Designing a minibinder against angiotensin-converting enzyme 2

How can a small protein cover exposed hydrophobic side chains while satisfying the charged and polar groups beside them? That is the problem at this mostly helical site, on a sequence listed as angiotensin-converting enzyme 2 from Pentapetalae, possibly a single domain. All structures and binding effects here are computed, not measured.

Target sequence: MGESSTSYIRMVQRLIEECIIFKMSKEECMEALSNHANIQPIITSTVWKELEKENKEFFEAYAKSREERGSELETRQGIQKLLLDSFKKDTATSDAYCDNN

Starting 94-residue binder: QETLVELFLEFFREKARAALGKGKEGAKKALEQAYEQIISIVKFLFALKIERNPEEEEEIRKEEEETIAMIEAEYEKLLEELEEYYEEEEEEEQ

Co-folded model of the target and the binder:
Amino acid sequence: MGESSTSYIRMVQRLIEECIIFKMSKEECMEALSNHANIQPIITSTVWKELEKENKEFFEAYAKSREERGSELETRQGIQKLLLDSFKKDTATSDAYCDNN
Amino acid sequence: QETLVELFLEFFREKARAALGKGKEGAKKALEQAYEQIISIVKFLFALKIERNPEEEEEIRKEEEETIAMIEAEYEKLLEELEEYYEEEEEEEQ
Repeated sequence: MGESSTSYIRMVQRLIEECIIFKMSKEECMEALSNHANIQPIITSTVWKELEKENKEFFEAYAKSREERGSELETRQGIQKLLLDSFKKDTATSDAYCDNN
Repeated sequence: QETLVELFLEFFREKARAALGKGKEGAKKALEQAYEQIISIVKFLFALKIERNPEEEEEIRKEEEETIAMIEAEYEKLLEELEEYYEEEEEEEQ
């Protein structure tokens, strides 16, 4: 990434907006863009913070919306279990965790 | 409202323009790197779409292929324009 260009920052900003449409948190977005788009997490974090400063009302409502959906713990527990099950299949030693969450 | 494909193509064109100052070889390398990054982003976004709508996986994969084909076509176009630019630059120096 030799030079941080205006088009690169706009791309990162738009990707963050797409991640938000899919209900990702800041940390989930940082991890996803790092793993799948080869974008440094610090760049994602910086652009996220700039978006927050320019769109305070939206991000406050978004954070509230995620907290209210926090009463949907079954969905999050389901995703977490799917991820842990993937770990379990990758390793032959799966006795280290309990799946009755 | 611009589509995500139009944004990718605009980013691609800006990368091509920014690379003109790097010489022919440097510009081609920068364009290739931009192409690879855009393809990774496309695959990520469509994987996300499939994860959220698994029953539509076949249709989403078809859309992904069409998007990649559009980006590849633009990449080939930009490479051709890059070669023409450096041919014109050599002629002007004479």

Initially, binder helix 1 lies along target S7 to E18, while helix 2 reaches target L15, F22, M24, A32, H36 and A37. Each trial edits the incumbent, the best design so far. Residues belong to the binder unless marked as the target's.

Trial 1. Problem: What does E14Q/L45R do across helices 1 and 2? Solution: It is computed to be unfavorable and is dropped. E14 originally touches target S7, and L45 meets target L15. Placing a charge beside that leucine may be costly, but the variant cannot be positioned reliably enough to tell.

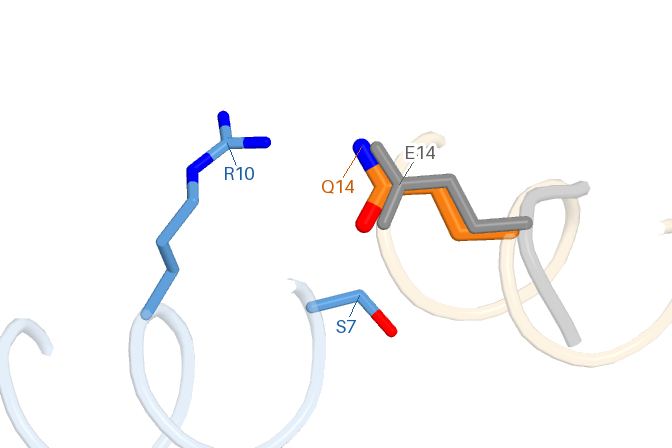
E14Q near target S7 and R10, overlaid on the earlier pose, with the old side chain gray, the new one orange and target residues blue. Throughout, dashed lines are the polar contacts of just the one model drawn; the text counts only contacts that most of the models share.

Trial 2. Problem: How does L7T/F44W fare in the same two helices? Solution: It is predicted to be strongly beneficial and becomes the incumbent. F44 contacts target M24, A32 and H36; with a shift in pose, W44 exchanges target M24 for C19 and L33. T7 keeps leucine's contact with target R14 and adds target R10 and M11, while L45 gains target E18. The larger indole ring plausibly fills the space between target helices better, though either edit could contribute.

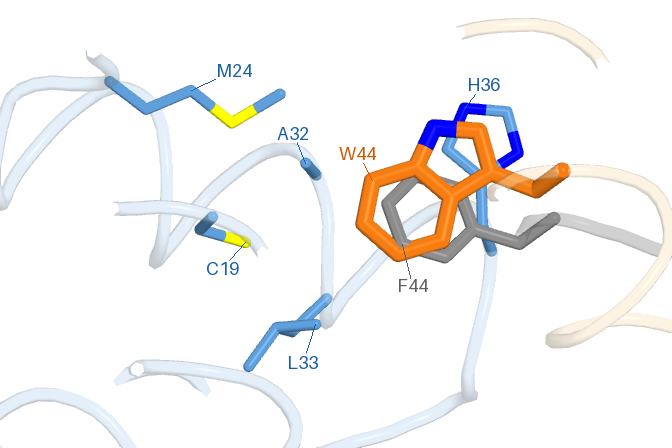
F44W among target C19, M24, A32, L33 and H36.

Trial 3. Problem: What follows from shrinking an aromatic in each helix with F8L/W44F? Solution: The pair is computed to be strongly unfavorable, so the incumbent stays. L8 still meets target M11, but F44 loses target C19 and L33, suggesting that the smaller ring leaves space unfilled.

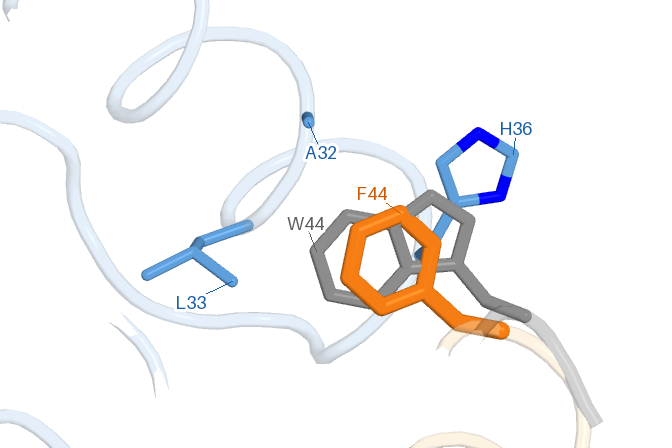
W44F overlaid near target A32, L33 and H36.

Trial 4. Problem: What is the effect of W44E/R52K, both in helix 2? Solution: Predicted to be strongly deleterious, it is discarded. The incumbent rests R52 against target F22, whereas the variant has no dependable placement. A carboxylate probably suits tryptophan's largely nonpolar pocket poorly.

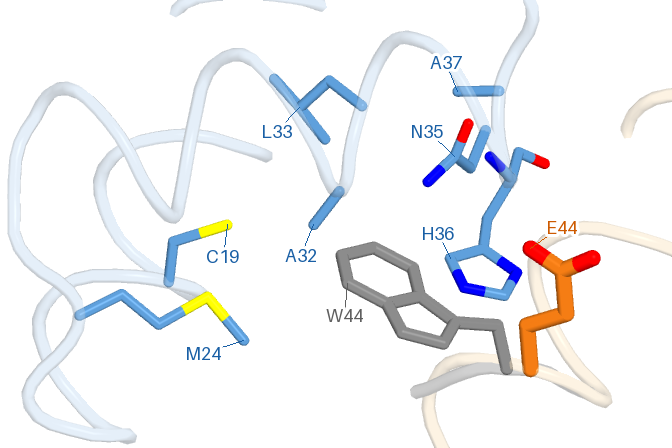
W44E overlaid on the earlier pose near target C19, A32, L33 and H36.

Trial 5. Problem: How does Q1S/E14D fare, at the N-terminus and in helix 1? Solution: It is computed to be favorable and is carried forward. Q1 only grazes target R14 and E17, and S1 has no lasting contact. The shorter D14 keeps a hydrogen bond to target S7 but loses the one to its backbone. These contacts do not explain the gain.

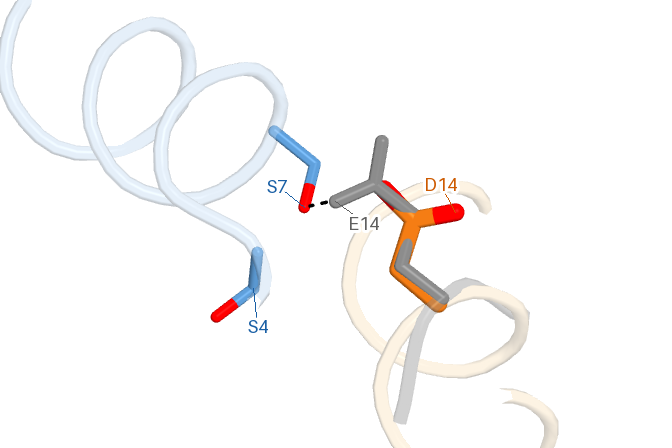
E14D overlaid near target S4 and S7.

Trial 6. Problem: What does F11Y/R17L/I60Y do in helices 1 and 3? Solution: It is predicted to be beneficial, giving a new incumbent. Y11 adds a hydroxyl but lies against target Y8 and M11 as F11 does. Positions 17 and 60 make no stable target contact before or after, so the cause is unclear.

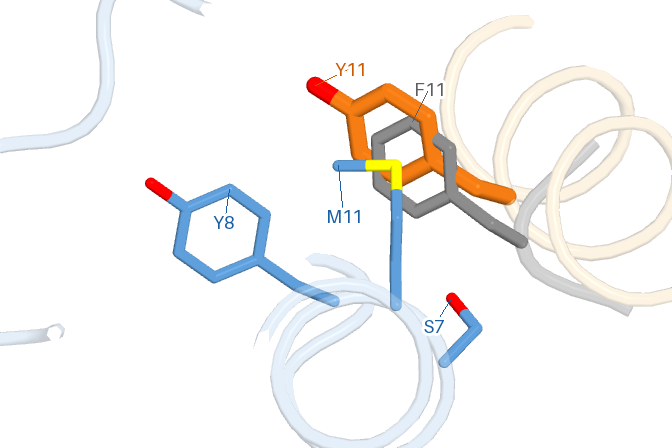
F11Y beside target S7, Y8 and M11.

Trial 7. Problem: What happens with W44F/R52K? Solution: It is computed to be strongly unfavorable and is set aside. The binder shifts, and F44 gives up target C19 and L33. K52 still touches target F22 but lacks arginine's hydrogen bond to that residue's backbone. Both losses may matter.

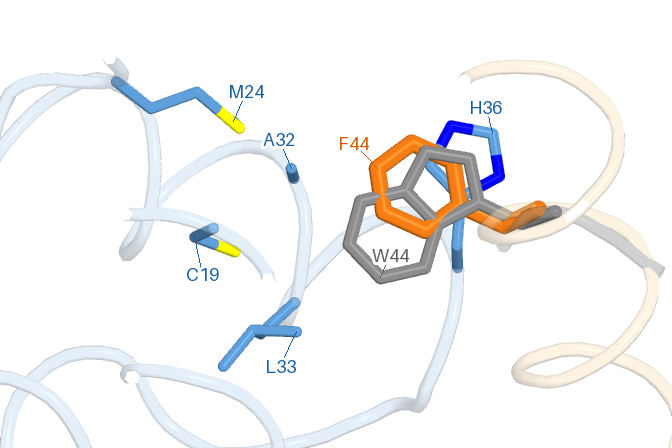
W44F among target C19, M24, A32, L33 and H36.

Trial 8. Problem: How does T7E/L48F affect the two interface helices? Solution: The pair is predicted to be strongly deleterious, and the incumbent stands. Position 7 trades packing against target M11 and R14 for a salt bridge to target R10. F48 keeps target F22 and adds target M24, while K49 gains target E18 and F22. Exposed salt bridges may repay little of the lost packing, or the larger ring may fit awkwardly.

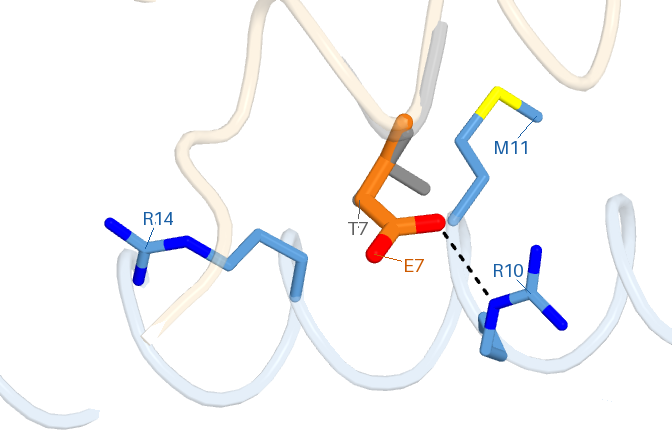
T7E overlaid near target R10, M11 and R14.

Trial 9. Problem: What comes of E10S/W44Y/R52F? Solution: It is computed to be strongly unfavorable and is not kept. In helix 1, S10 loses the salt bridge to target R10. Y44 misses target C19 and L33, and F52 touches target F22 without bonding to its backbone. Any of these losses could contribute.

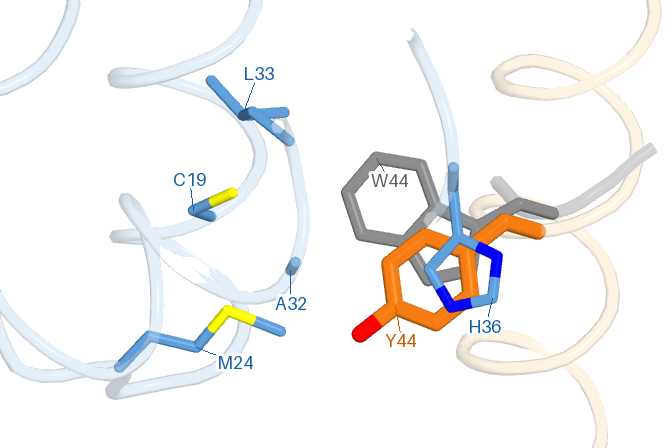
W44Y among target C19, M24, A32, L33 and H36.

Trial 10. Problem: How does Y11F/W44F/K49R compare with the incumbent? Solution: It is predicted to be strongly deleterious and is dropped. F11 retains target Y8 and M11, while F44 loses target L33. In helix 2, position 49 goes from brushing target F22 to pairing with target E18, and E2 pairs with target R10. The added salt bridges apparently cannot offset the aromatic changes.

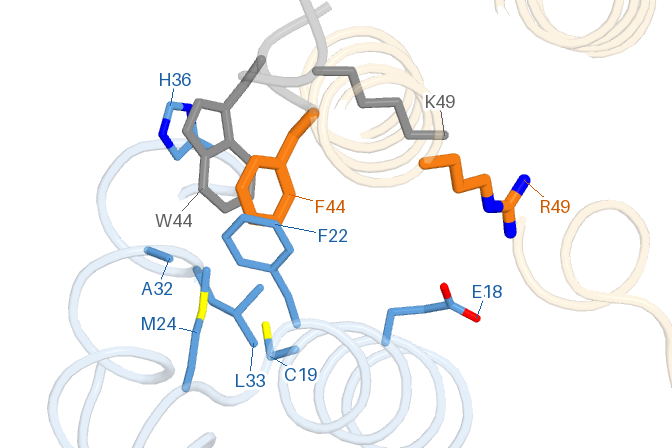
W44F/K49R near target E18, C19, F22, L33 and H36.

Trial 11. Problem: What does E10P/D14F do in helix 1? Solution: Computed to be strongly unfavorable, it leaves the incumbent in place. P10 forfeits the salt bridge to target R10, and F14 exchanges the hydrogen bond to target S7 for contact with target S4. Proline, lacking a backbone amide hydrogen, may also distort the helix.

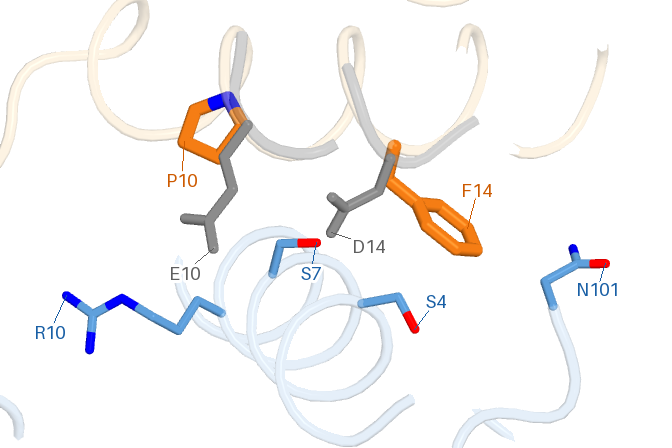
E10P/D14F near target S4, S7 and R10.

Trial 12. Problem: What does L45I/K49N/R52Y do in helix 2? Solution: It is predicted to be roughly neutral, so the incumbent remains. I45 only skims target L15 and E18, where leucine presses against the latter, and position 49 stays marginal. Y52 keeps target F22 without the backbone hydrogen bond, suggesting that this bond is dispensable here.

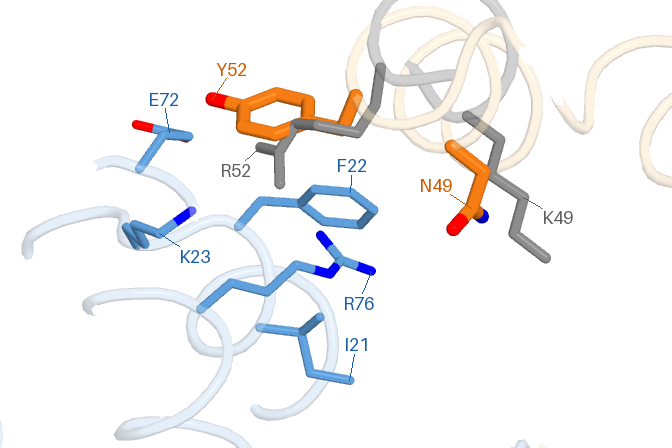
K49N/R52Y near target I21, F22 and K23.

Trial 13. Problem: What results from S1D/Q37F/W44F? Solution: It is computed to be strongly unfavorable and is discarded. No trustworthy pose emerges. S1 has no stable contact to lose, but phenylalanine cannot reproduce the side-chain hydrogen bonding of Q37, which links helix 2 to the backbone of target A37. That may compound the loss of tryptophan.

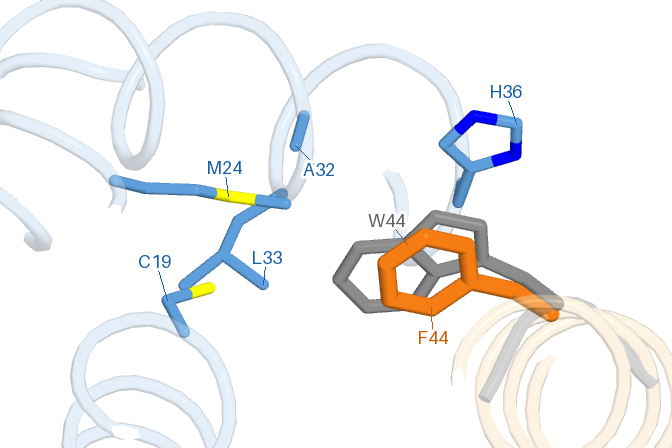
W44F overlaid on the earlier pose near target C19, A32, L33 and H36.

Trial 14. Problem: How do the neighboring edits E10D/Y11F fare? Solution: They are predicted to be deleterious and are not adopted. D10 keeps the salt bridge to target R10 but loses target S7, while F11 retains target Y8 and M11. The shorter reach or the missing hydroxyl could be responsible.

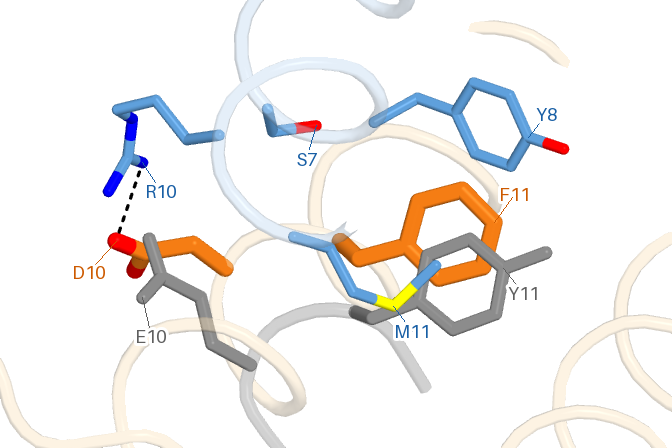
E10D/Y11F beside target S7, Y8, R10 and M11.

Trial 15. Problem: What is the effect of E10A/W44F/L45V? Solution: It is computed to be unfavorable, and the incumbent holds. A10 cannot pair with target R10, while V45 still meets target E18. Here F44 keeps all of tryptophan's partners and adds target M24, perhaps explaining a milder setback than in the earlier W44F variants.

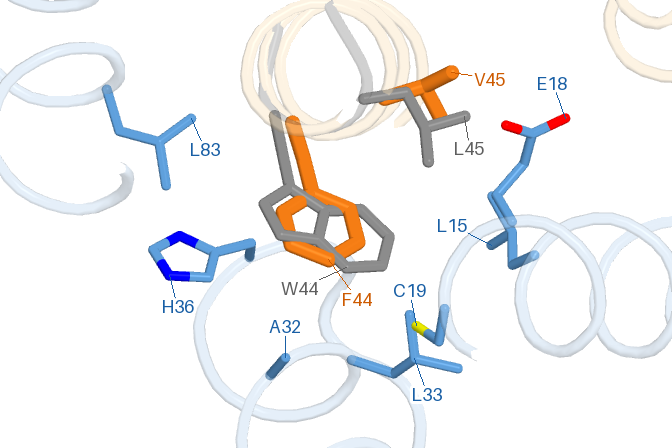
W44F/L45V overlaid near target L15, E18, C19, L33 and H36.

Trial 16. Problem: What follows from F8L/E89K, in helices 1 and 3? Solution: The pair is predicted to be beneficial and becomes the incumbent. L8 keeps target M11 but loses target L15, and position 89 has no lasting contact either way, leaving the gain unexplained. The result does suggest that W44F is the liability in trial 3.

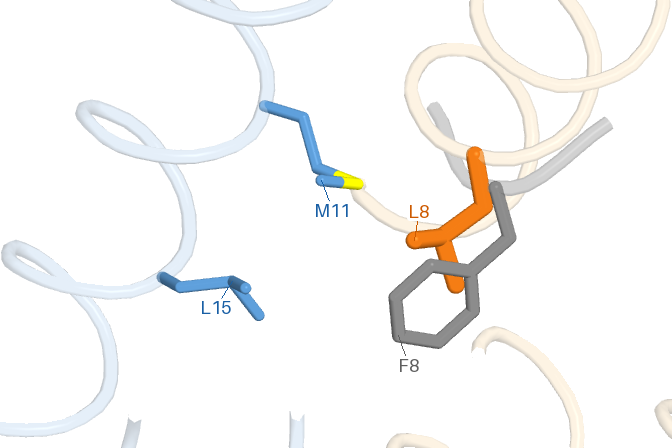
F8L beside target M11 and L15.

Trial 17. Problem: What happens with Y11P/Q37M/W44R? Solution: It is computed to be strongly unfavorable and is dropped. The variant's placement is uncertain. The edits remove the ring against target Y8 and M11, the amide bonded to target A37 and the pocket-filling indole. Helix distortion and charge burial are plausible further costs.

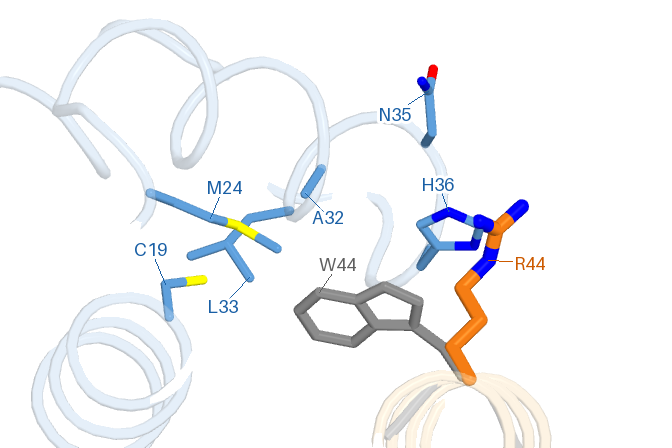
W44R overlaid on the earlier pose near target C19, A32, L33 and H36.

Trial 18. Problem: How does L8Y/D14Y/I41M fare? Solution: It is predicted to be strongly deleterious and is not kept. In the incumbent, L8 meets target M11, D14 bonds to target S7, and I41 in helix 2 covers target L15 and A37. The replacements may crowd the interface, but no reliable pose confirms this.

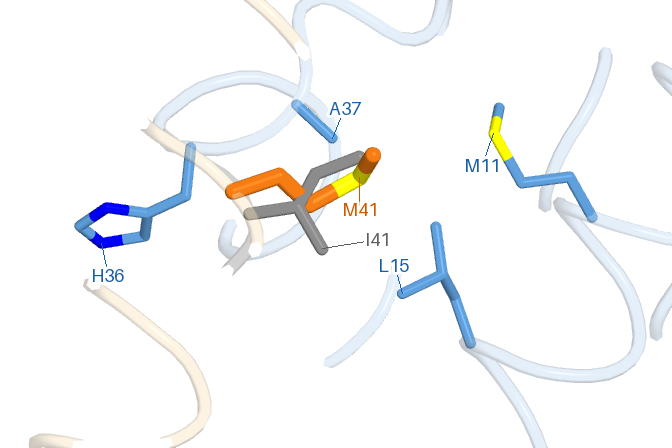
I41M near target M11, L15, H36 and A37.

The best design overall comes from trial 16 and carries Q1S/L7T/F8L/F11Y/E14D/R17L/F44W/I60Y/E89K. Together these edits are computed to be strongly favorable over the start, and the interface is modelled with confidence.

Final sequence: SETLVETLLEYFRDKALAALGKGKEGAKKALEQAYEQIISIVKWLFALKIERNPEEEEEYRKEEEETIAMIEAEYEKLLEELEEYYEEKEEEEQ

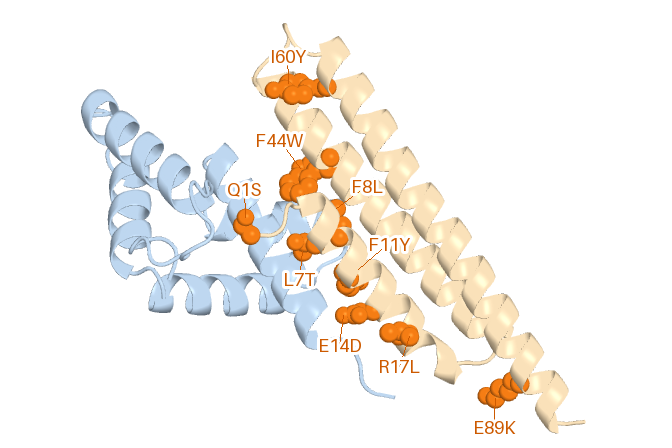
The final complex, with the target pale blue, the binder pale orange and side chains changed from the start as orange spheres.

What does this target want? The predictions favor tryptophan at position 44, against target C19, A32, L33 and H36. Every variant replacing it fares worse, although each carries other edits too. Around it, the favored design places aliphatic I41, L45 and L48 against target L15, E18, F22 and M24, while polar Q37 and S40 bond to the target backbone. Position 52 covers target F22, with tyrosine tolerated in place of arginine in one combination.

Along helix 1, the predictions favor T7, L8 and Y11 around target M11, glutamate at 10 for target R10, and aspartate at 14 for target S7. They disfavor combinations that put charge or smaller rings at 44, proline within helix 1, or aromatics at 14, and extra salt bridges do not rescue the variants that gain them.